# Reading a nanobody interface on a HEAT repeat protein

The surface this nanobody covers is a patchwork of helices and loops, with acidic side chains scattered among polar and nonpolar ones. It belongs to a HEAT repeat domain-containing protein from Bacillales, and the sequence shown may be just one domain of it.

Target: MDKVTCIAYLLYKSSKNQDIREKAILLLNGDLSIRDLKKDASIQAHVIIAESLLKKNQIDKDQVQHFAEQFMYLEV

Starting nanobody (VHH): AVQLQASGGGFVQPGGSLRLSCAASGFTFSDYRMGWFRQAPGKEREFVSAIRSRGDFTYYADSVKGRFTISRDNSKNTVYLQMNSLRAEDTATYYCAAGDPSRGLIRRPRNVQYWGQGTQVTVSS

A model of the two together, with the target as the first chain:
């Protein structure tokens, strides 16, 4: 399973906050790394929670693919 | 030194098929996202397709979806692009691309870490 794509999906789903969702899309599209996001105190906790959810294997692979296809061209 | 050597281009009639290959060296291929971009004269490079390191996610530009198939063989350090139902607008130089394993998709030229030399595809009657 592609870890970075899954984390982007989980981060996007974790909040309706526009800044968090924009960061999730930037992560998906390669403009930011996990390390970049962890430097931002306002986002760090959300990323750690997403990583924890991924380790528990609590993710729908088809929803991840649909998320990636929906947002792969979005400019933010 | 990193090398991405693309091959398999040529002349083909509309409706025809070609298979591009890109052999990689100088990095841990199985960790990298791979993809294909193309550039027609006078235009910017545009995204064609990408595949994640394990081959379990593939992505396509809308203009090629259903006609092109990306794949990879990590045992041969090679990424492929099967191009079917070729059209005149597919005429371009096709570039193999590799993306940093710590980042997401390599869908924009600025997200690409390593570029290949390119191989010419010409679709004409």
């Amino acid at each position: 399973m592609d870890k970075v794509t899954c984390i982007a999906y989980l981060l996007y789903k974790s909040s309706k906050n526009q800044d968090i969702r924009e960061k999730a899309i930037l992560l998906l599209n390669g403009d930011l790394s996990i390390r970049d996001l962890k430097k931002d105190a306002s986002i760090q906790a959300h990323v750690i929670i997403a990583e924890s959810l991924l380790k528990k294997n609590q993710i729908d692979k088809d929803q991840v693919q649909h998320f990636a296809e929906q947002f792969m061209y979005l400019e933010v | 030194a990193v090398q991405l050597q693309a091959s398999g281009g040529g002349f083909v009639q509309p409706g025809g098929s070609l298979r591009l290959s890109c052999a990689a060296s100088g990095f841990t291929f199985s960790d990298y996202r791979m993809g294909w971009f193309r550039q027609a004269p006078g235009k910017e490079r545009e995204f064609v397709s990408a595949i994640r390191s394990r081959g379990d996610f593939t992505y396509y530009a809308d203009s090629v979806k259903g006609r092109f198939t990306i794949s990879r063989d990590n045992s041969k350090n090679t990424v492929y692009l099967q191009m079917n139902s070729l059209r005149a607008e597919d005429t371009a130089t096709y570039y193999c691309a590799a993306g940093d394993p710590s980042r997401g998709l390599i869908r924009r030229p600025r997200n690409v870490q390593y570029w290949g030399q390119g191989t010419q595809v010409t679709v004409s009657s």

All structures and binding effects here are inferred by computation, not observed in experiments. Residues are numbered sequentially along each chain, not by an antibody scheme, and CDR1 to CDR3 are the binder's variable loops. Every change is made in the binder, and each variant is compared with its parent, the best design so far.

## 1. Tyr59→Phe

Tyr59 in CDR2 rests against target Ala68 and Met72. Is the Tyr59→Phe variant better, worse or tied?

Worse, by prediction. The variant has no reliable bound model. Only a hydroxyl is removed, and it has no identified hydrogen bond to the target, so the contacts leave the loss unexplained.

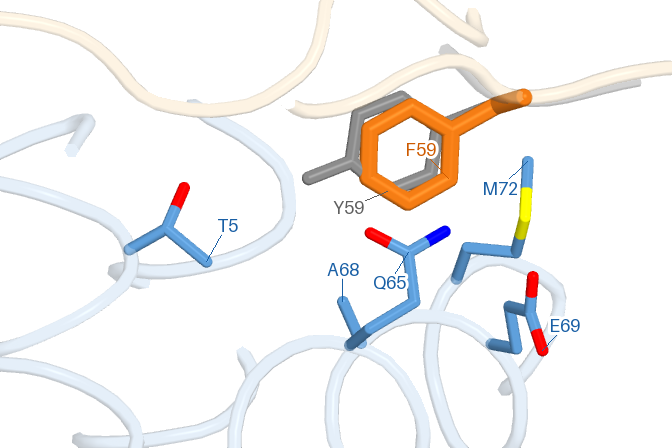
Tyr59→Phe, with the old side chain gray, the new one orange, and target residues including Ala68 and Met72 blue. Throughout, dashed lines are the polar contacts of just the one model drawn; a bond that most other predictions lack is treated as absent in the text.

## 2. Arg107→Ala

Arg107 in CDR3 lies against target Asn29, Met72 and Tyr73, hydrogen bonding to Asn29 and the backbone of Met72 and Leu74. What does Arg107→Ala do to binding?

Predicted binding weakens, and the binder's placement becomes uncertain. Alanine's methyl cannot make those hydrogen bonds, which may matter in this parent.

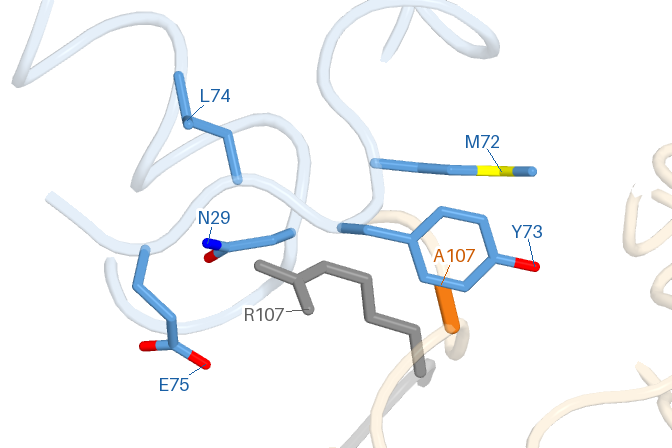
Arg107→Ala beside target Asn29, Met72, Tyr73 and Leu74.

## 3. Arg52→Ile

Arg52 in CDR2 sits against target Asp2 and Thr5, with a salt bridge to the first and a hydrogen bond to the second. Does Arg52→Ile hurt binding?

Yes, binding is expected to suffer. No dependable pose emerges, but isoleucine gives up both polar interactions, and its branched shape may be a poor fit here.

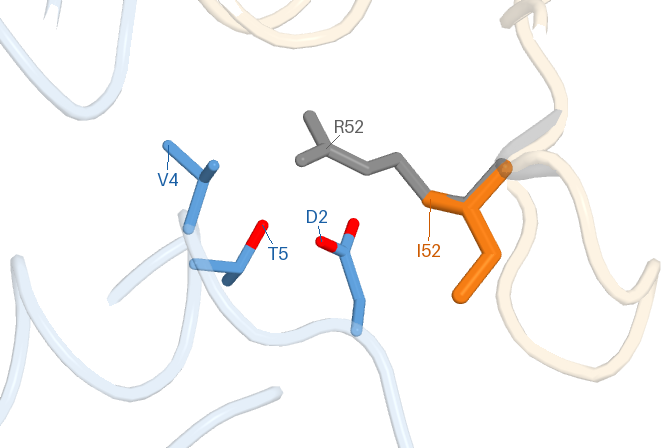
Arg52→Ile, laid onto the parent's pose, near target Asp2, Val4 and Thr5.

## 4. Arg52→Lys, Phe57→Met and Tyr59→Leu

In CDR2, Arg52 engages target Asp2 and Thr5, Phe57 meets target Lys61 and Gln65, and Tyr59 covers target Ala68 and Met72. Are these three changes likely to harm the interaction?

Yes, the prediction is that they do. The bound arrangement is unresolved. Losing two aromatic rings may cost packing surface, though no single change can be blamed.

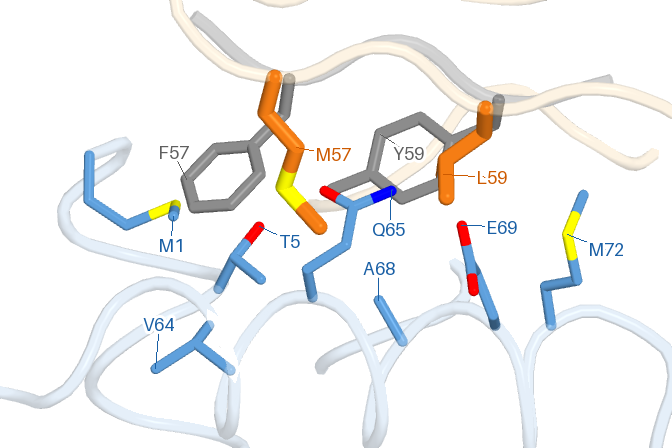
Phe57→Met and Tyr59→Leu near target Val64, Gln65, Ala68 and Met72.

## 5. Arg52→Lys

On its own, Arg52→Lys keeps a positive charge where arginine meets target Asp2 and Thr5. In which direction does binding move?

Sharply downward in the computation, with no convincing pose. Charge alone seems insufficient, perhaps because lysine lacks arginine's flat, multipronged tip. The penalty is milder in variant 4, which suggests that neighboring changes do not simply add up.

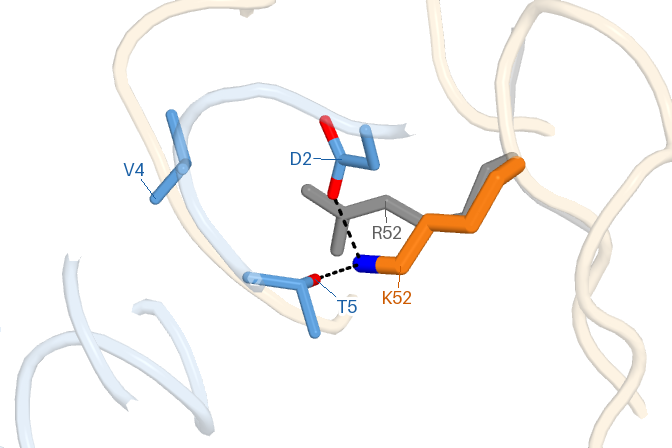
Arg52→Lys beside target Asp2, Val4 and Thr5.

## 6. Arg33→Tyr, Phe57→Met and Tyr59→Thr

Arg33 in CDR1 forms a salt bridge with target Asp2. Binder Phe57 and Tyr59 lie along the target helix bearing Lys61, Gln65 and Ala68. Does this variant rank better, worse or level?

Far worse, as modelled, and the binder cannot be placed with confidence. The lost salt bridge and the lost CDR2 rings could each contribute.

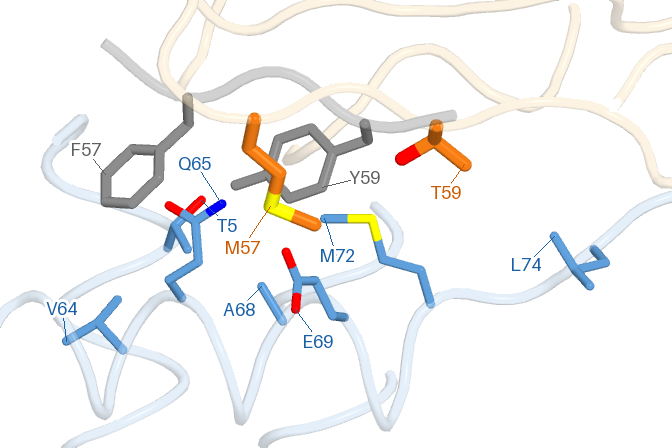
Phe57→Met and Tyr59→Thr near target Val64, Gln65, Ala68 and Met72.

## 7. Arg52→Met, Tyr59→Phe and Arg107→Ala

Binder Arg52 bonds to target Asp2 and Thr5, Tyr59 touches target Ala68 and Met72, and Arg107 holds target Asn29 and the loop from Met72 to Leu74. What follows from changing all three?

Predicted binding becomes much stronger, and this variant is the new parent. Met52 rests on target Asp2, Phe59 spreads across target Gln65, Ala68, Glu69 and Met72, and Ala107 keeps contact with that same methionine.

Elsewhere, binder Asp56 gains a hydrogen bond to the target's Asp2 backbone, and binder Arg108 reaches target Asn29. Binder Arg103 leaves target Ser33, and Gly104 loses its backbone bond to target Leu27.

Tyr59→Phe and Arg107→Ala are each unfavorable alone, so the combination may let the interface settle differently. This comparison credits only the set.

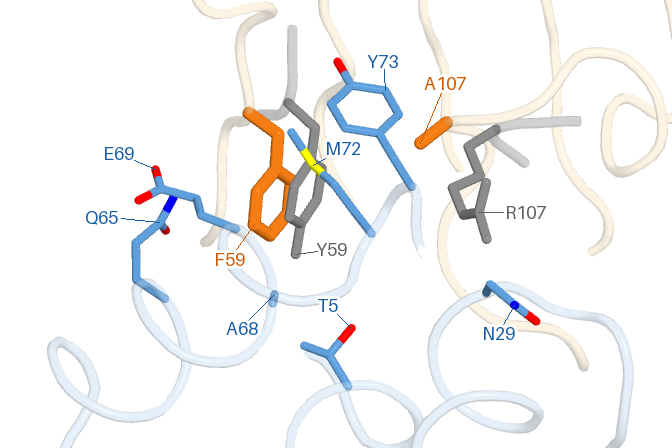
Arg107→Ala and Tyr59→Phe with target Asn29, Gln65, Ala68, Glu69, Met72 and Tyr73.

## 8. Met52→Arg

Met52 in CDR2 leans on target Asp2, and Met52→Arg restores the starting residue. Would that cost any binding?

Yes, predicted binding suffers badly, and no trustworthy pose remains. This isolates methionine's value in the current parent. A flexible, uncharged chain probably fits the adjusted interface better than a bulkier arginine, even beside an aspartate.

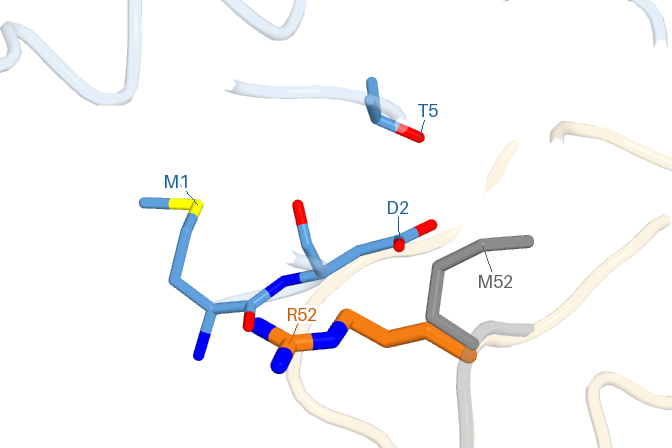
Met52→Arg near target Met1, Asp2 and Thr5.

## 9. Pro101→Ala

Pro101 in CDR3 has no consistent contact with the target. Is Pro101→Ala likely to weaken the interaction?

No, it is predicted to help, and Ala101 is carried forward. It only grazes target Val4, while binder Arg103 loses its packing against target Gly30. These contacts do not explain the gain; release from proline's backbone constraint may let the loop sit more comfortably.

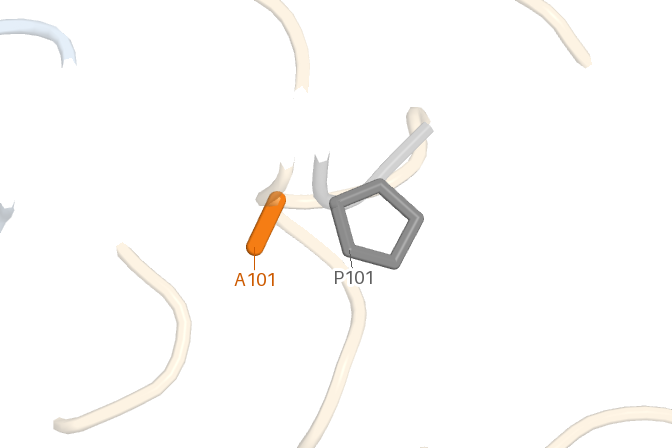
Pro101→Ala, with no target residue close enough to draw.

## 10. Met52→Thr, Leu105→Tyr and Arg110→Tyr

Binder Met52 touches target Asp2. In CDR3, Leu105 nestles against target Leu28 and Met72, with a backbone bond to Leu28, and Arg110 forms salt bridges with target Asp31 and Glu75. Which way does binding go?

Steeply down, by prediction. Thr52 and Tyr105 retain the old contacts, and Tyr105 adds a hydrogen bond to the target's Tyr73 backbone. Tyr110, however, offers only a hydrogen bond to target Asp31.

Binder Phe59 loses target Gln65 and Glu69, and Ala107 loses target Met72. Those losses and the missing salt bridges may outweigh gains elsewhere, including a bridge from binder Arg103 to target Asp36. The three changes' effects cannot be separated.

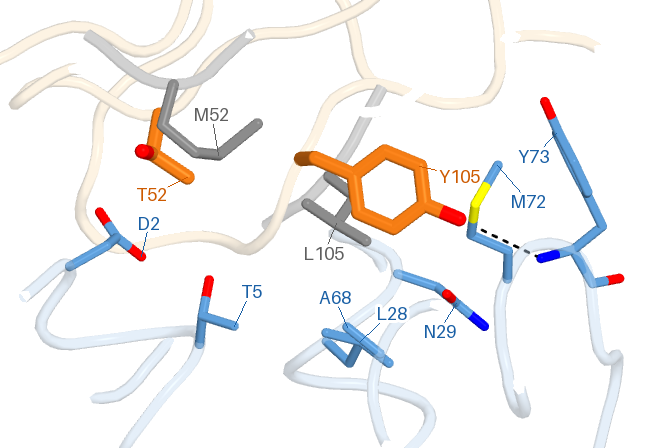
Leu105→Tyr and Met52→Thr with target Asp2, Thr5, Leu28, Met72 and Tyr73.

## 11. Ser102→Phe

Ser102 in CDR3 just brushes target Val4. Is Ser102→Phe better, worse or a tie?

Much worse in the prediction. The ring gains no firmer hold on Val4, and binder Ala107 parts from target Met72 and Tyr73. The added bulk may displace the loop.

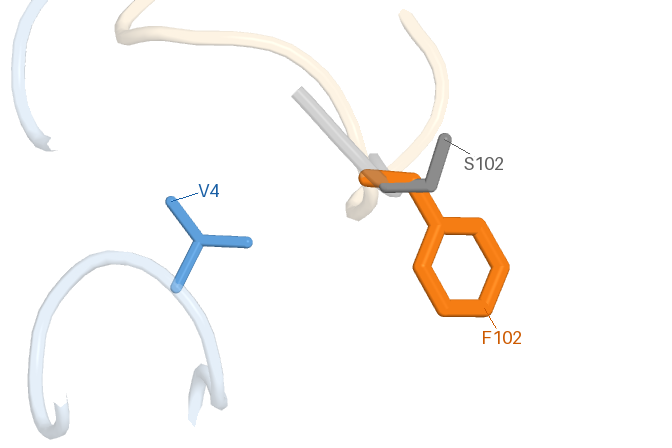
Ser102→Phe beside target Val4.

## 12. Arg103→Thr

In this parent, Arg103 of CDR3 makes only glancing contact with target Val4 and Gly30. What consequence does Arg103→Thr have?

Essentially none for predicted binding, so the parent keeps arginine. Threonine skims target Asn29 and Gly30. Trading one marginal contact for another plausibly matters little.

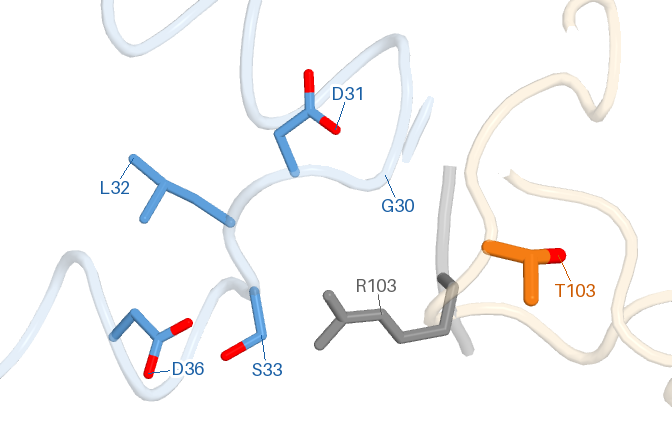
Arg103→Thr near target Gly30, Asp31, Ser33 and Asp36.

## 13. Arg33→Asn

Arg33 in CDR1 pairs its charge with target Asp2. Does Arg33→Asn damage binding?

No, computed binding improves, and the variant becomes the parent. Asn33 scarcely reaches target Asp2. Binder Arg103 gains a salt bridge with target Asp36, while Leu105 stops packing against target Leu28. A smaller, neutral residue may ease crowding near the target's N-terminus, or the benefit may come indirectly through CDR3.

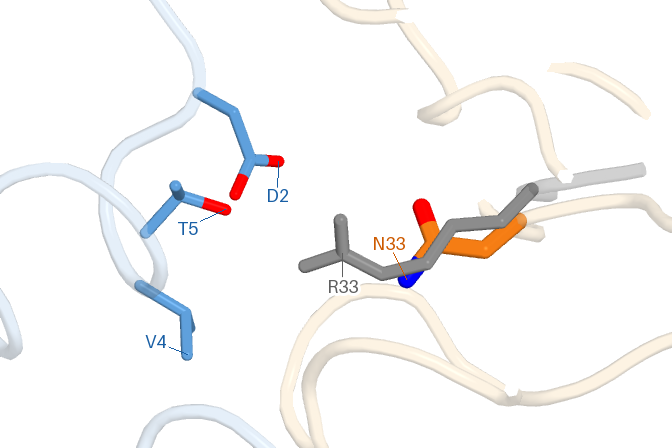
Arg33→Asn beside target Asp2, Val4 and Thr5.

## 14. Gly104→Trp

Gly104 in CDR3 lightly contacts target Val4, Leu27, Leu28 and Gly30. Should we expect Gly104→Trp to hurt?

Yes, the predicted loss is large. Tryptophan presses on target Val4 and makes a backbone hydrogen bond with target Gly30, but binder Arg108 loses packing against target Glu75. The loop probably needs glycine's small size or backbone freedom more than these new contacts.

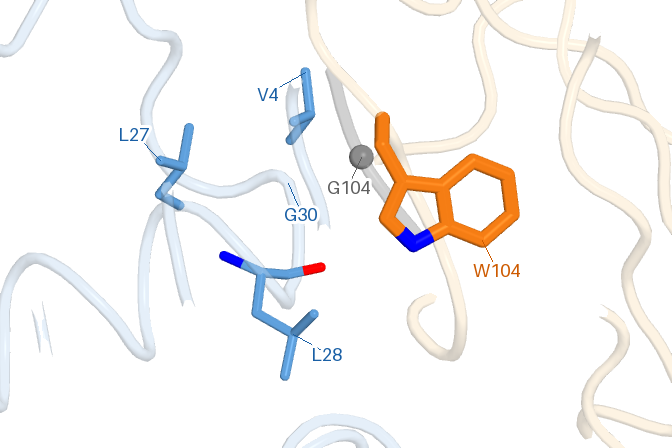
Gly104→Trp among target Val4, Leu27, Leu28 and Gly30.

## 15. Arg108→His

Arg108 in CDR3 lies against target Asn29, Tyr73 and Glu75, forms salt bridges with Asp31 and Glu75, and bonds to the Leu74 backbone. In which direction does Arg108→His shift binding?

Downward, according to the model. Histidine still touches target Asn29 and Tyr73 and hydrogen bonds to Glu75 and the Met72 backbone, but the salt bridges disappear. So does the one between binder Arg103 and target Asp36. A shorter, mostly neutral side chain likely serves this acidic patch less well.

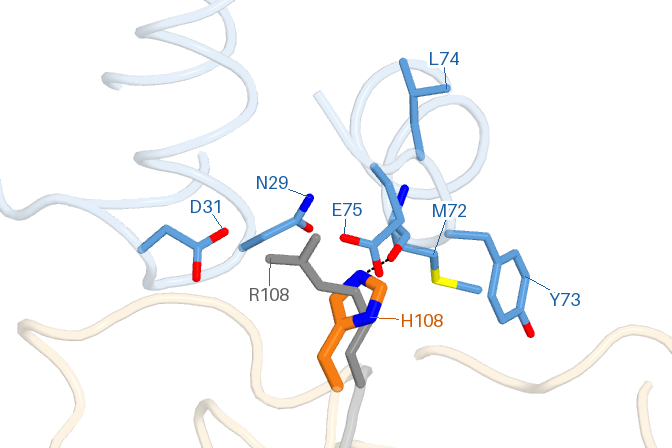
Arg108→His with target Asn29, Asp31, Met72, Tyr73 and Glu75.

## 16. Phe59→Gly

Phe59 in CDR2 covers target Gln65, Ala68, Glu69 and Met72. Does Phe59→Gly come out better, worse or even?

Far worse, by computation, with no well-defined complex. Removing the ring presumably leaves that helix face uncovered, and glycine may also loosen the binder's backbone.

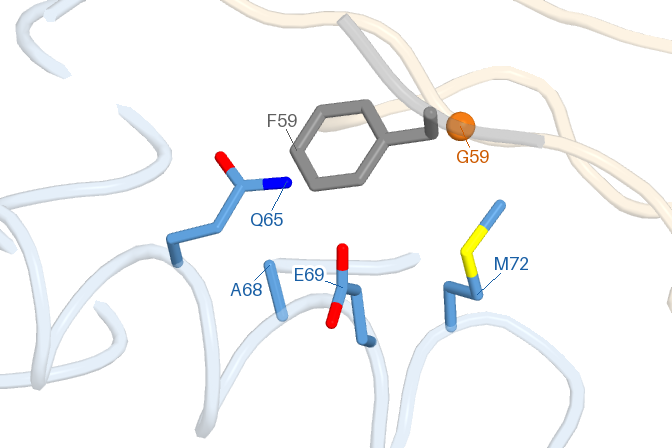
Phe59→Gly opposite target Gln65, Ala68, Glu69 and Met72.

## 17. Phe57→Thr, Phe59→Arg and Arg110→Asn

Binder Phe57 now sits among target Met1, Asp2, Cys6, Lys61, Val64 and Gln65. Binder Phe59 covers the adjoining helix face, and Arg110 bridges target Asp31 and Glu75. What do the three changes do to binding?

It is predicted to become much weaker, and the pose is in doubt. Losing aromatic packing along with a charged anchor is a plausible cause, though each change's share is unknown.

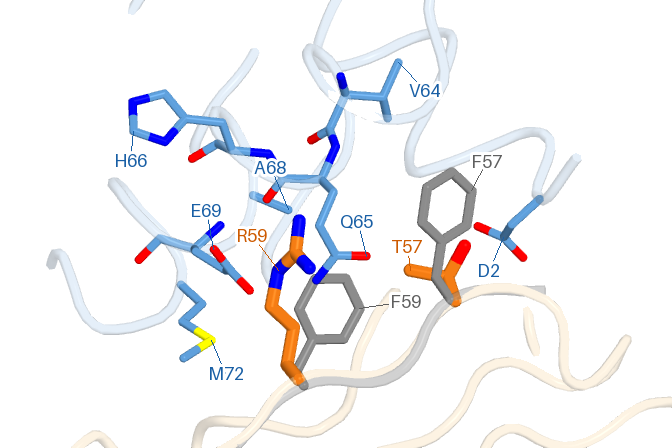
Phe57→Thr and Phe59→Arg, laid onto the parent's pose, near target Asp2, Val64, Gln65, Ala68, Glu69 and Met72.

## The resulting design

Variant 13 is the best overall, with predicted binding far better than the start. It carries Arg33→Asn, Arg52→Met, Tyr59→Phe, Pro101→Ala and Arg107→Ala, and its interface is modelled with confidence.

Final sequence: AVQLQASGGGFVQPGGSLRLSCAASGFTFSDYNMGWFRQAPGKEREFVSAIMSRGDFTFYADSVKGRFTISRDNSKNTVYLQMNSLRAEDTATYYCAAGDASRGLIARPRNVQYWGQGTQVTVSS

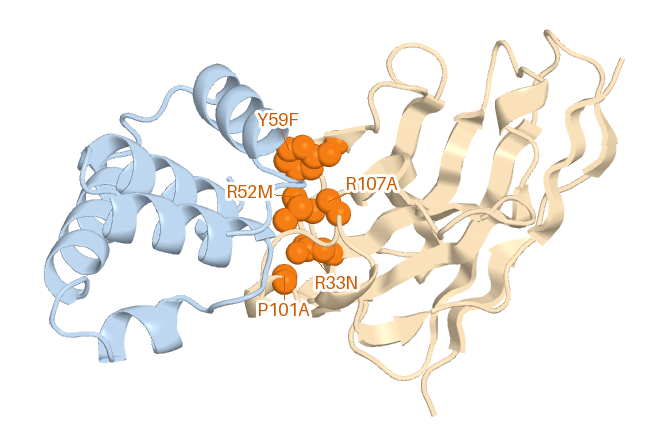
The whole final complex, with the target pale blue, the binder pale orange, and side chains that differ from the start as orange spheres.

## What this target wants from a binder

The predictions favor aromatic packing along the target surface from Lys61 to Tyr73. Binder Phe57 and Phe59 supply it, joined by the untested framework residue Phe47. The evidence is most direct for position 59, since 57 changes only alongside other residues.

At target Asp31 and Glu75, they favor long, positive side chains: binder Arg108, supported by a single change, and probably Arg110. Near target Asp2, by contrast, they prefer neutral Met52 and Asn33 to arginines in the later parents, so an available salt bridge is not always worth making.

In CDR3, the favored design has small residues at 101, 102, 104 and 107, with Leu105 bonded through its backbone to target Leu28. Position 103 tolerates threonine in the one parent tested.

The predictions argue against bulky rings at binder positions 102 and 104, removing the ring at 59, or giving up the charge at 108. They also favor keeping Met52, Phe59 and Ala107 together, because the latter two fare poorly while position 52 is arginine.